User: What chemical problem does an antibody face on this cold shock protein from Bacillota?

Target: MTQGTVKWFNADKGFGFIEIEGGDDVFVHFSAIQGEGFKSLEEGQKVTFDIEQGQRGAQAANVHKA

Starting antibody Fv: VH: QVQLVQSGAEVKKPGASVKVSCKASGYTFIRYVHNWMRQAPGQGLEWMGWIVAILDEAKYADKFQGRVTFTLDTSISTAYMELSRLRSDDTAVYYCAREGNSDTNPFDYWGQGTLVTVSS VL: DVVMTQSPLSLPVTLGQPASISCRSSQSLLNGNGNNRLHWYLQKPGQSPQLLIYKASNRDSGVPDRFSGSGSGTDFTLKISRVEAEDVGVYYCMQADADYATFGQGTKLEIK

Backbone model:
């Protein structure tokens, strides 16, 4: 379980990046966002997530808004 | 610094195809959506579509569906637009532009434009 | 199919005077986050377009504060408080939804 801050999120195309301390940014797709409500993120949003290996490297899974 | 440099002007005959390149620098190419526009002489801007590497996805304006193809070469950070079966009314300056990282996607950086002239 | 309509299409302005450009969309541009999908560009003579205002009212970096944008939903306005010679060119509004983008026809600003 990793903690990070949303660096940016393109709500229209449903993807973005999460900034983590001491590591590379992590790709996030809107389908990985868990919980109730609108599946989108905002710049500066605190999140928790798992890191998985995707087609283009590491990506976020099980993303929860903190 | 962010920069988009396009290939040089082209002169084509009707029925031919043209492929315009757009080389990006100063940012992580695969993370940004790239849009294509054109502008006929004395006319306004016309949107042609977009492509983004990280989603492996492209979208084309209805007017160009079936005639335009966007491709990428991520190893050299370059986007391409190919327009086929050219007509004289395809004469225009063609632009590539990068989308900004925002929830509403302004086009924040543009290439210098590529004049394509279609004449018999 | 969003239609963007600008007025006026030709705008001669005396140097130092204010200018105002209207942009109307056929559909609301307000997204689910409360932001308007409306952006303004300036194309100076012989140049590529450049971003001026994004999200209806936010100036891009380096844009002078004499430029301001306002409006929401379907009606938007770009204002220049005091026109300078470097402001000459064609102004475009643009909407971008999830899949598509549409430009207005352009407003040509000239010093008279």
């Amino acid at each position: 379980m990793t903690q990070g801050t949303v660096k940016w999120f393109n709500a229209d195309k449903g993807f973005g990046f999460i900034e983590i301390e001491g590591g590379d940014d992590v790709f996030v797709h809107f389908s990985a966002i868990q919980g109730e409500g609108f599946k989108s993120l905002e710049e500066g949003q605190k999140v928790t997530f798992d890191i998985e290996q995707g087609q283009r490297g590491a990506q976020a899974a099980n993303v929860h808004k903190a | 610094q962010v920069q988009l440099v396009q290939s040089g002007a082209e002169v084509k005959k009707p029925g031919a195809s043209v492929k315009v390149s757009c080389k990006a620098s100063g940012y992580t190419f695969i993370r940004y959506v790239h849009n294509w526009m054109r502008q006929a002489p004395g006319q306004g801007l016309e949107w042609m579509g977009w492509i983004v590497a990280i989603l492996d996805e492209a979208k084309y304006a209805d007017k160009f569906q079936g005639r335009v193809t966007f491709t990428l070469d991520t190893s050299i950070s370059t986007a391409y637009m190919e327009l086929s079966r050219l007509r004289s009314d395809d004469t225009a300056v063609y632009y590539c532009a990068r989308e900004g990282n925002s929830d509403t996607n302004p086009f924040d950086y543009w290439g210098q434009g590529t004049l394509v002239t279609v004449s018999s | 199919d969003v239609v963007m309509t600008q007025s006026p299409l030709s705008l001669p302005v005396t140097l130092g005077q204010p200018a105002s450009i209207s942009c109307r969309s056929s559909q609301s541009l307000l997204n689910g986050n409360g932001n308007n999908r409306l952006h303004w560009y300036l194309q100076k003579p012989g140049q590529s377009p450049q971003l001026l205002i994004y999200k209806a009212s936010n100036r891009d970096s380096g844009v002078p504060d004499r430029f301001s944008g306002s409006g929401s939903g379907t009606d938007f306005t770009l204002k220049i408080s005091r026109v300078e010679a470097e402001d000459v060119g064609v102004y475009y509004c643009m909407q971008a939804d999830a899949d598509y983008a549409t430009f207005g026809q352009g407003t040509k600003l000239e010093i008279k």

Reply: The site mixes exposed aromatic rings with charged and polar groups, so a binder must cover a greasy surface while satisfying its hydrophilic neighbours. Strands display W8, F15, F17, F27 and the polar N10, while loops supply D12, K13, D25 and R56.

Target residues have no prefix; H: and L: mark the binder's heavy and light chains, each numbered sequentially. All structures and effects come from a computational prediction of the interface, and none is measured.

User: What happens in the first trial, with H:I54T, H:S102N and L:A98V?

Reply: The combination is a large predicted loss. Originally H:I54 in CDR-H2 lies against F15, F17 and F27, H:S102 grazes F9 and N10, and L:A98 rests against D12. The variant cannot be placed reliably, so its contacts are unknown. Smaller, more polar threonine may cover the rings poorly, but any of the edits could be responsible.

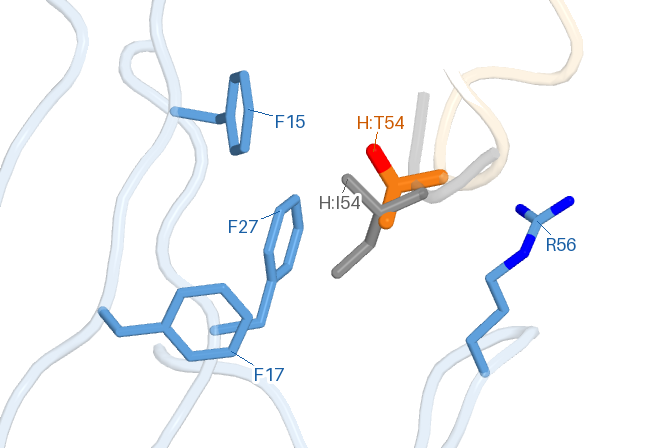
H:I54T is overlaid on the earlier pose near F15, F17, F27 and R56, with the old side chain gray, the new one orange and target residues blue. Each close-up shows one of several predicted models, with close polar atoms joined by dashes; a bond that most other predictions lack is treated as absent in the text.

User: What about H:E99D in CDR-H3?

Reply: It underperforms the starting design in silico. Aspartate keeps the salt bridge to K13, but H:N105 loses its hydrogen bond to N10, while H:L55 gains contact with F27. Reaching the lysine with a shorter acid may shift the loop.

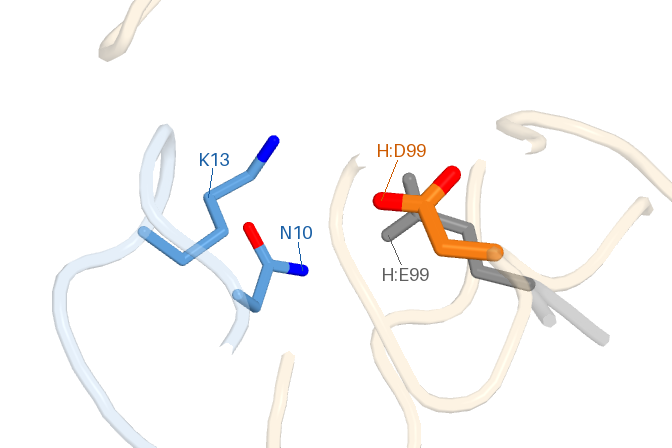
H:E99D is shown with target N10 and K13.

User: How does L:D97N in CDR-L3 fare?

Reply: It is predicted to be advantageous and gives the best design so far. Either side chain only brushes D12, and H:L55 picks up contact with F27. Removing a negative charge near the target's aspartate plausibly eases repulsion.

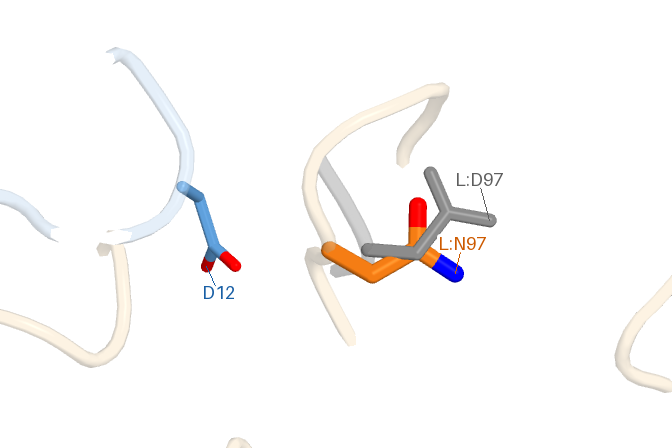
L:D97N is shown beside target D12.

User: On that background, what do H:I54Y, H:L55I and H:E99H do?

Reply: They are predicted to destabilize the complex greatly. Beforehand, H:I54 and H:L55 cover the phenylalanine patch, and H:E99 bonds with N10 and K13; afterwards, no dependable binding arrangement emerges. Histidine would give up the charge pairing and tyrosine may crowd the patch, though the trial does not separate these effects.

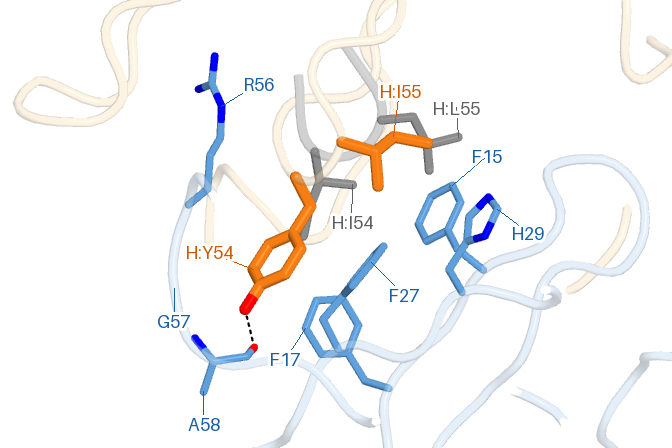
H:I54Y and H:L55I appear with target residues including F15, F17, F27 and R56.

User: And H:V33E with H:D103H and L:A98Y?

Reply: This variant is predicted to bind much more weakly. H:V33 in CDR-H1 had met K13 and F15, H:D103 had skimmed the stretch from F9 to D12, and L:A98 had touched D12. The new placement is too uncertain to read. A charge beside F15 or a bulky ring beside D12 could be costly, but neither is tested alone.

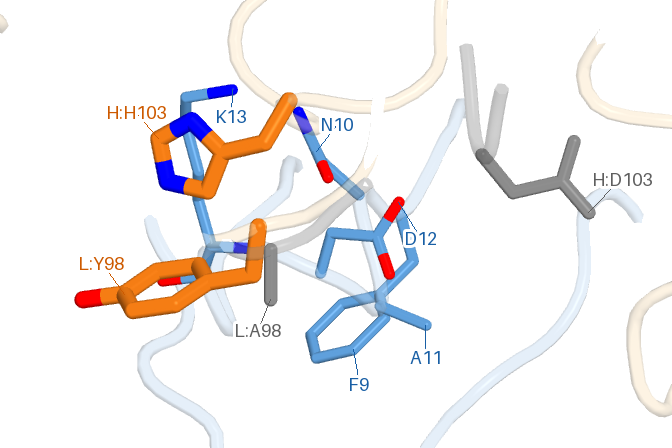
L:A98Y and H:D103H are overlaid on the earlier pose beside target F9, N10, A11, D12 and K13.

User: What does H:N101E do in CDR-H3?

Reply: It brings a predicted gain and is carried forward. Asparagine simply lies against W8, whereas glutamate keeps that contact and adds a hydrogen bond, presumably accepting it from the indole NH. The H:S102 backbone also gains a hydrogen bond to N10, suggesting a better seated loop.

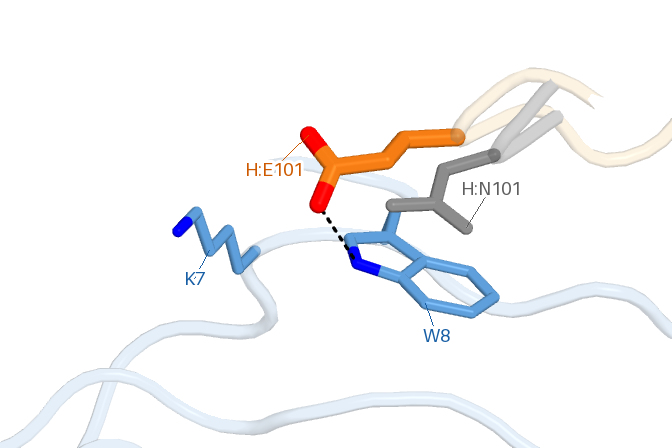
H:N101E is shown with target K7 and W8.

User: How about L:R37S in CDR-L1?

Reply: The edit is predicted to be damaging. Arginine forms a salt bridge with D12, while short, neutral serine makes no lasting contact. The links from H:S102 to N10, H:N105 to K13 and L:A98 to D12 also disappear, so this charge pair may position both chains.

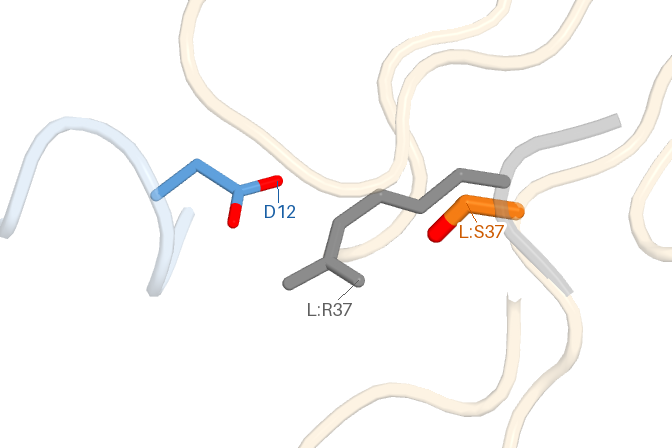
L:R37S is shown with target D12.

User: What follows from H:D103I in CDR-H3?

Reply: A large predicted loss. Aspartate only grazes F9, N10 and D12, and isoleucine has no persistent contact, so direct interactions explain little. However, H:S102 and H:N105 lose their hydrogen bonds to N10, and L:N33 leaves E42. The aspartate may support the loop shape that its neighbours need.

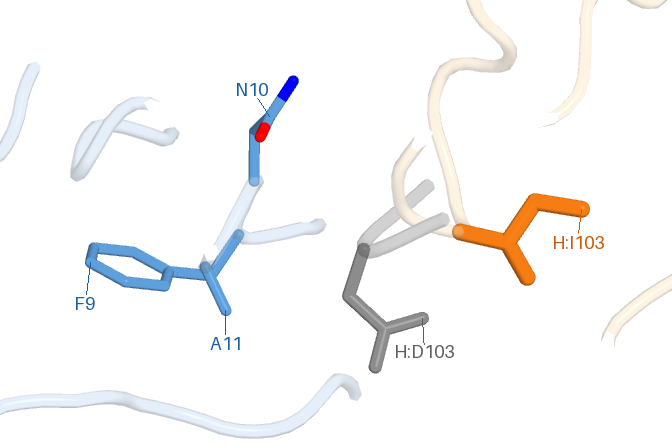
H:D103I appears near target F9, N10 and A11.

User: What does H:E99D do now that L:D97N and H:N101E are present?

Reply: It underperforms the best design so far by a wide margin in silico. The K13 salt bridge survives, but the residue's own hydrogen bond to N10 goes, along with those from H:S102 to N10 and from H:N105 to N10 and D12. Both trials of this edit suggest that glutamate's length matters even when charge is preserved.

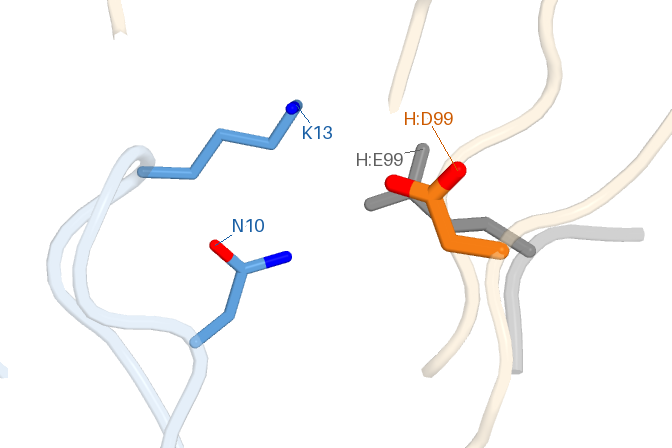
H:E99D is drawn in this background with target N10 and K13.

User: What about H:V52I, H:P106E and L:G32R together?

Reply: They are predicted to stabilize the complex, and all three are kept. In CDR-H2, valine hardly reaches F15, while the larger isoleucine nestles against both K13 and F15, although H:I54 loses F17. In CDR-L1, arginine reaches F38 where glycine made no sustained contact. Neither residue at H:106 in CDR-H3 engages the target steadily. Added surface coverage is a plausible explanation, but this trial cannot credit one edit.

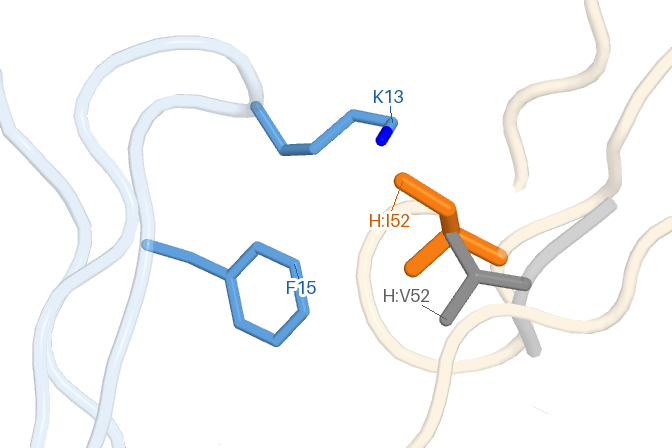
H:V52I is shown with target K13 and F15.

User: How does L:N35Y in CDR-L1 turn out?

Reply: It is predicted to bind more weakly. Neither side chain holds a contact with the target, yet H:N105 and L:A98 lose their interactions with D12, and L:N33 loses E42. The effect seems indirect, perhaps from the ring disturbing nearby loops.

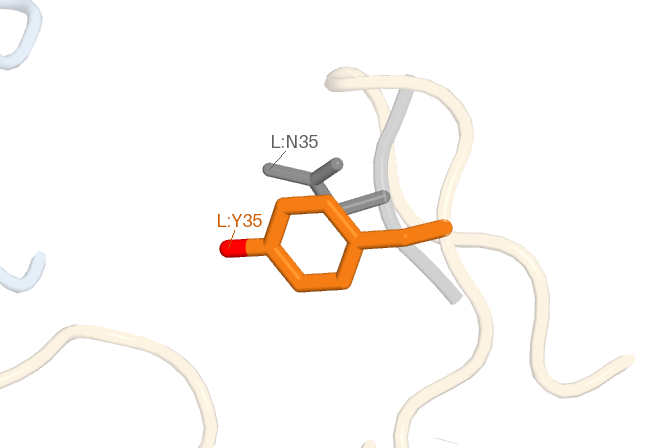
L:N35Y is shown with no target residue close enough to draw.

User: And H:V33F in CDR-H1?

Reply: That is predicted to be severely damaging. Phenylalanine touches K13 and F15 just as valine does, but H:W50 and H:I52 lose K13, and H:I54 loses F15. The larger ring probably keeps its contacts by displacing its neighbours.

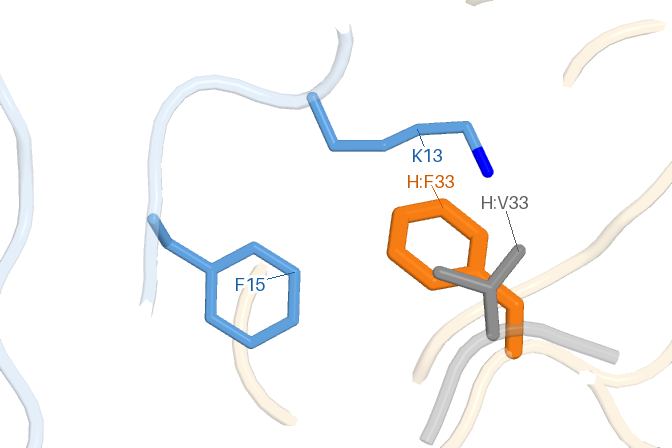
H:V33F appears beside target K13 and F15.

User: What comes of H:I54P, H:D56T and L:R32I?

Reply: The set underperforms in silico. Proline retains F27 but gives up F15, threonine settles against R56 where aspartate only brushed it, and the light-chain edit loses F38. Elsewhere, H:W50 gains F15, H:I52 gains F17 and H:E101 forms a salt bridge to K7. However, H:V33 and H:I52 leave K13, and H:E101 no longer lies against W8. The new contacts apparently do not repay the losses, and the cause may be shared among the edits.

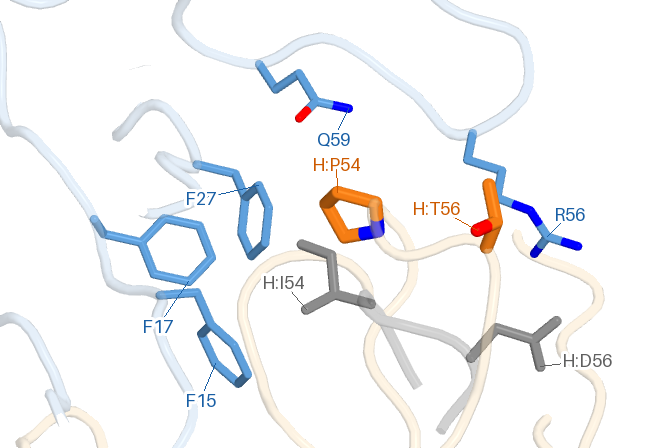
H:I54P and H:D56T are shown with target F15, F17, F27, R56 and Q59.

User: What is the effect of L:A96R in CDR-L3?

Reply: It is predicted to destabilize the complex strongly. Alanine lightly touches D12, but arginine ends up near the positively charged K13. H:V33 loses F15, H:I52 loses K13, and the H:S102 bond to N10 breaks. Repulsion and added bulk probably both contribute.

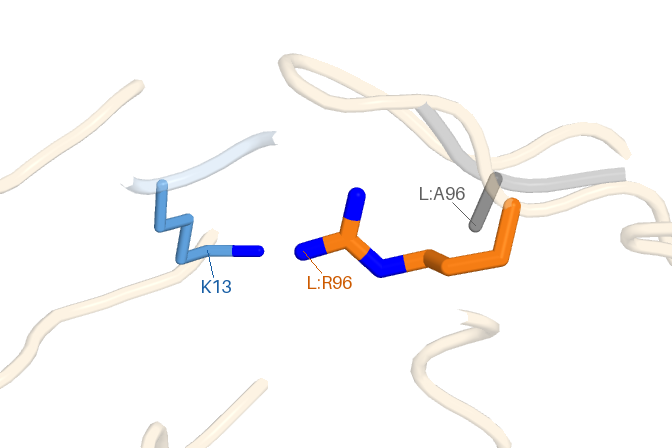
L:A96R is shown with target K13.

User: What happens with the reversion L:R32G?

Reply: It is predicted to be tolerated, with essentially no change, and the best design so far keeps arginine. The F38 contact vanishes at no evident cost. This suggests that the earlier gain comes from H:V52I, H:P106E or both.

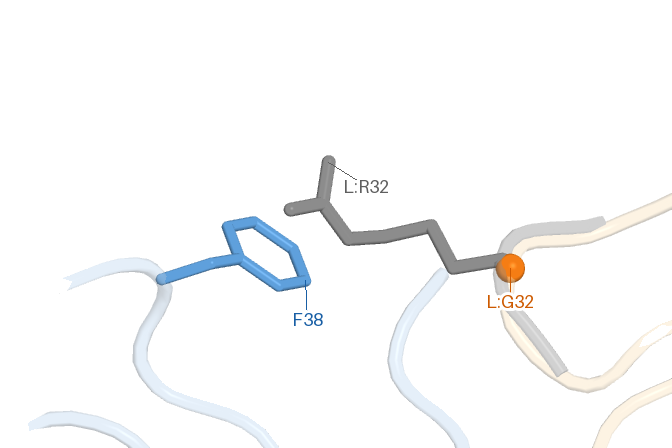
L:R32G is shown with target F38.

User: How do H:R31N, H:L55I and H:N105G fare?

Reply: They produce a large predicted loss. In CDR-H1, asparagine keeps F17 but lacks arginine's salt bridge to D25. Isoleucine at H:55 keeps F27 but loses F15. Glycine merely grazes N10, where H:N105 had hydrogen bonded to N10, D12 and K13.

H:D56 gains R56, and H:E101 pairs with K7 while approaching the like-charged D25. Meanwhile H:I54 loses F15, H:S102 loses N10 and L:N33 loses E42. Polar bonding and aromatic coverage both suffer, so no single edit can be blamed.

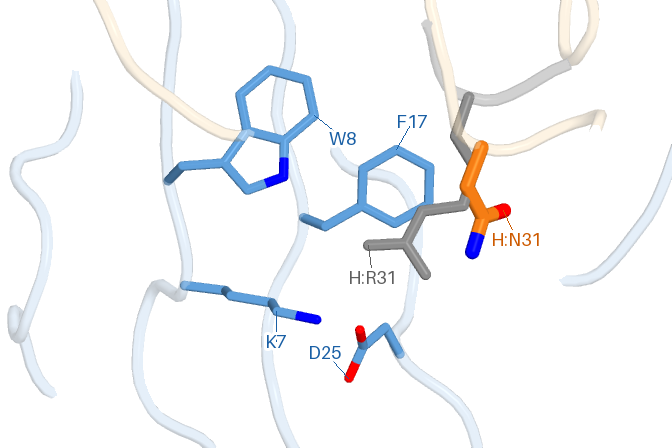
H:R31N appears with target K7, W8, F17 and D25.

User: Which design is best overall?

Reply: The one carrying H:V52I, H:N101E, H:P106E, L:G32R and L:D97N. It far outperforms the start in silico, and its interface is predicted with confidence.

Final design: VH: QVQLVQSGAEVKKPGASVKVSCKASGYTFIRYVHNWMRQAPGQGLEWMGWIIAILDEAKYADKFQGRVTFTLDTSISTAYMELSRLRSDDTAVYYCAREGESDTNEFDYWGQGTLVTVSS VL: DVVMTQSPLSLPVTLGQPASISCRSSQSLLNRNGNNRLHWYLQKPGQSPQLLIYKASNRDSGVPDRFSGSGSGTDFTLKISRVEAEDVGVYYCMQANADYATFGQGTKLEIK

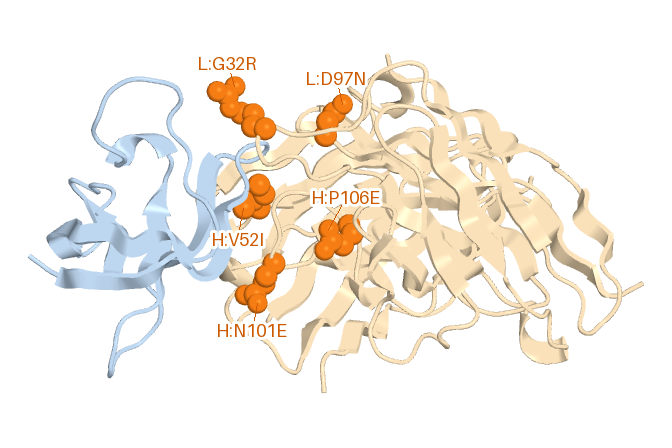
The whole final complex shows the target in pale blue, the binder in pale orange and the side chains that differ from the start as orange spheres.

User: What does this target want from a binder?

Reply: The predictions favor aliphatic side chains over the phenylalanine patch: compact H:V33 and H:I52 against F15 and K13, and H:I54 and H:L55 across F15 and F27. H:W50 also flanks K13.

Around that patch, they favor polar partners with enough reach: glutamate at H:99 for K13, arginine at L:37 for D12, and glutamate at H:101 for W8. Neutral asparagine is preferred to aspartate at L:97, near D12. H:R31 pairs with D25 and H:N105 bonds with N10, D12 and K13, although neither is tested alone.

The predictions disfavor a large ring at H:33, arginine at L:96, a shorter acid at H:99 and serine at L:37. They also favor keeping H:D103 and L:N35, which make little or no direct contact but may hold the contacting loops in place.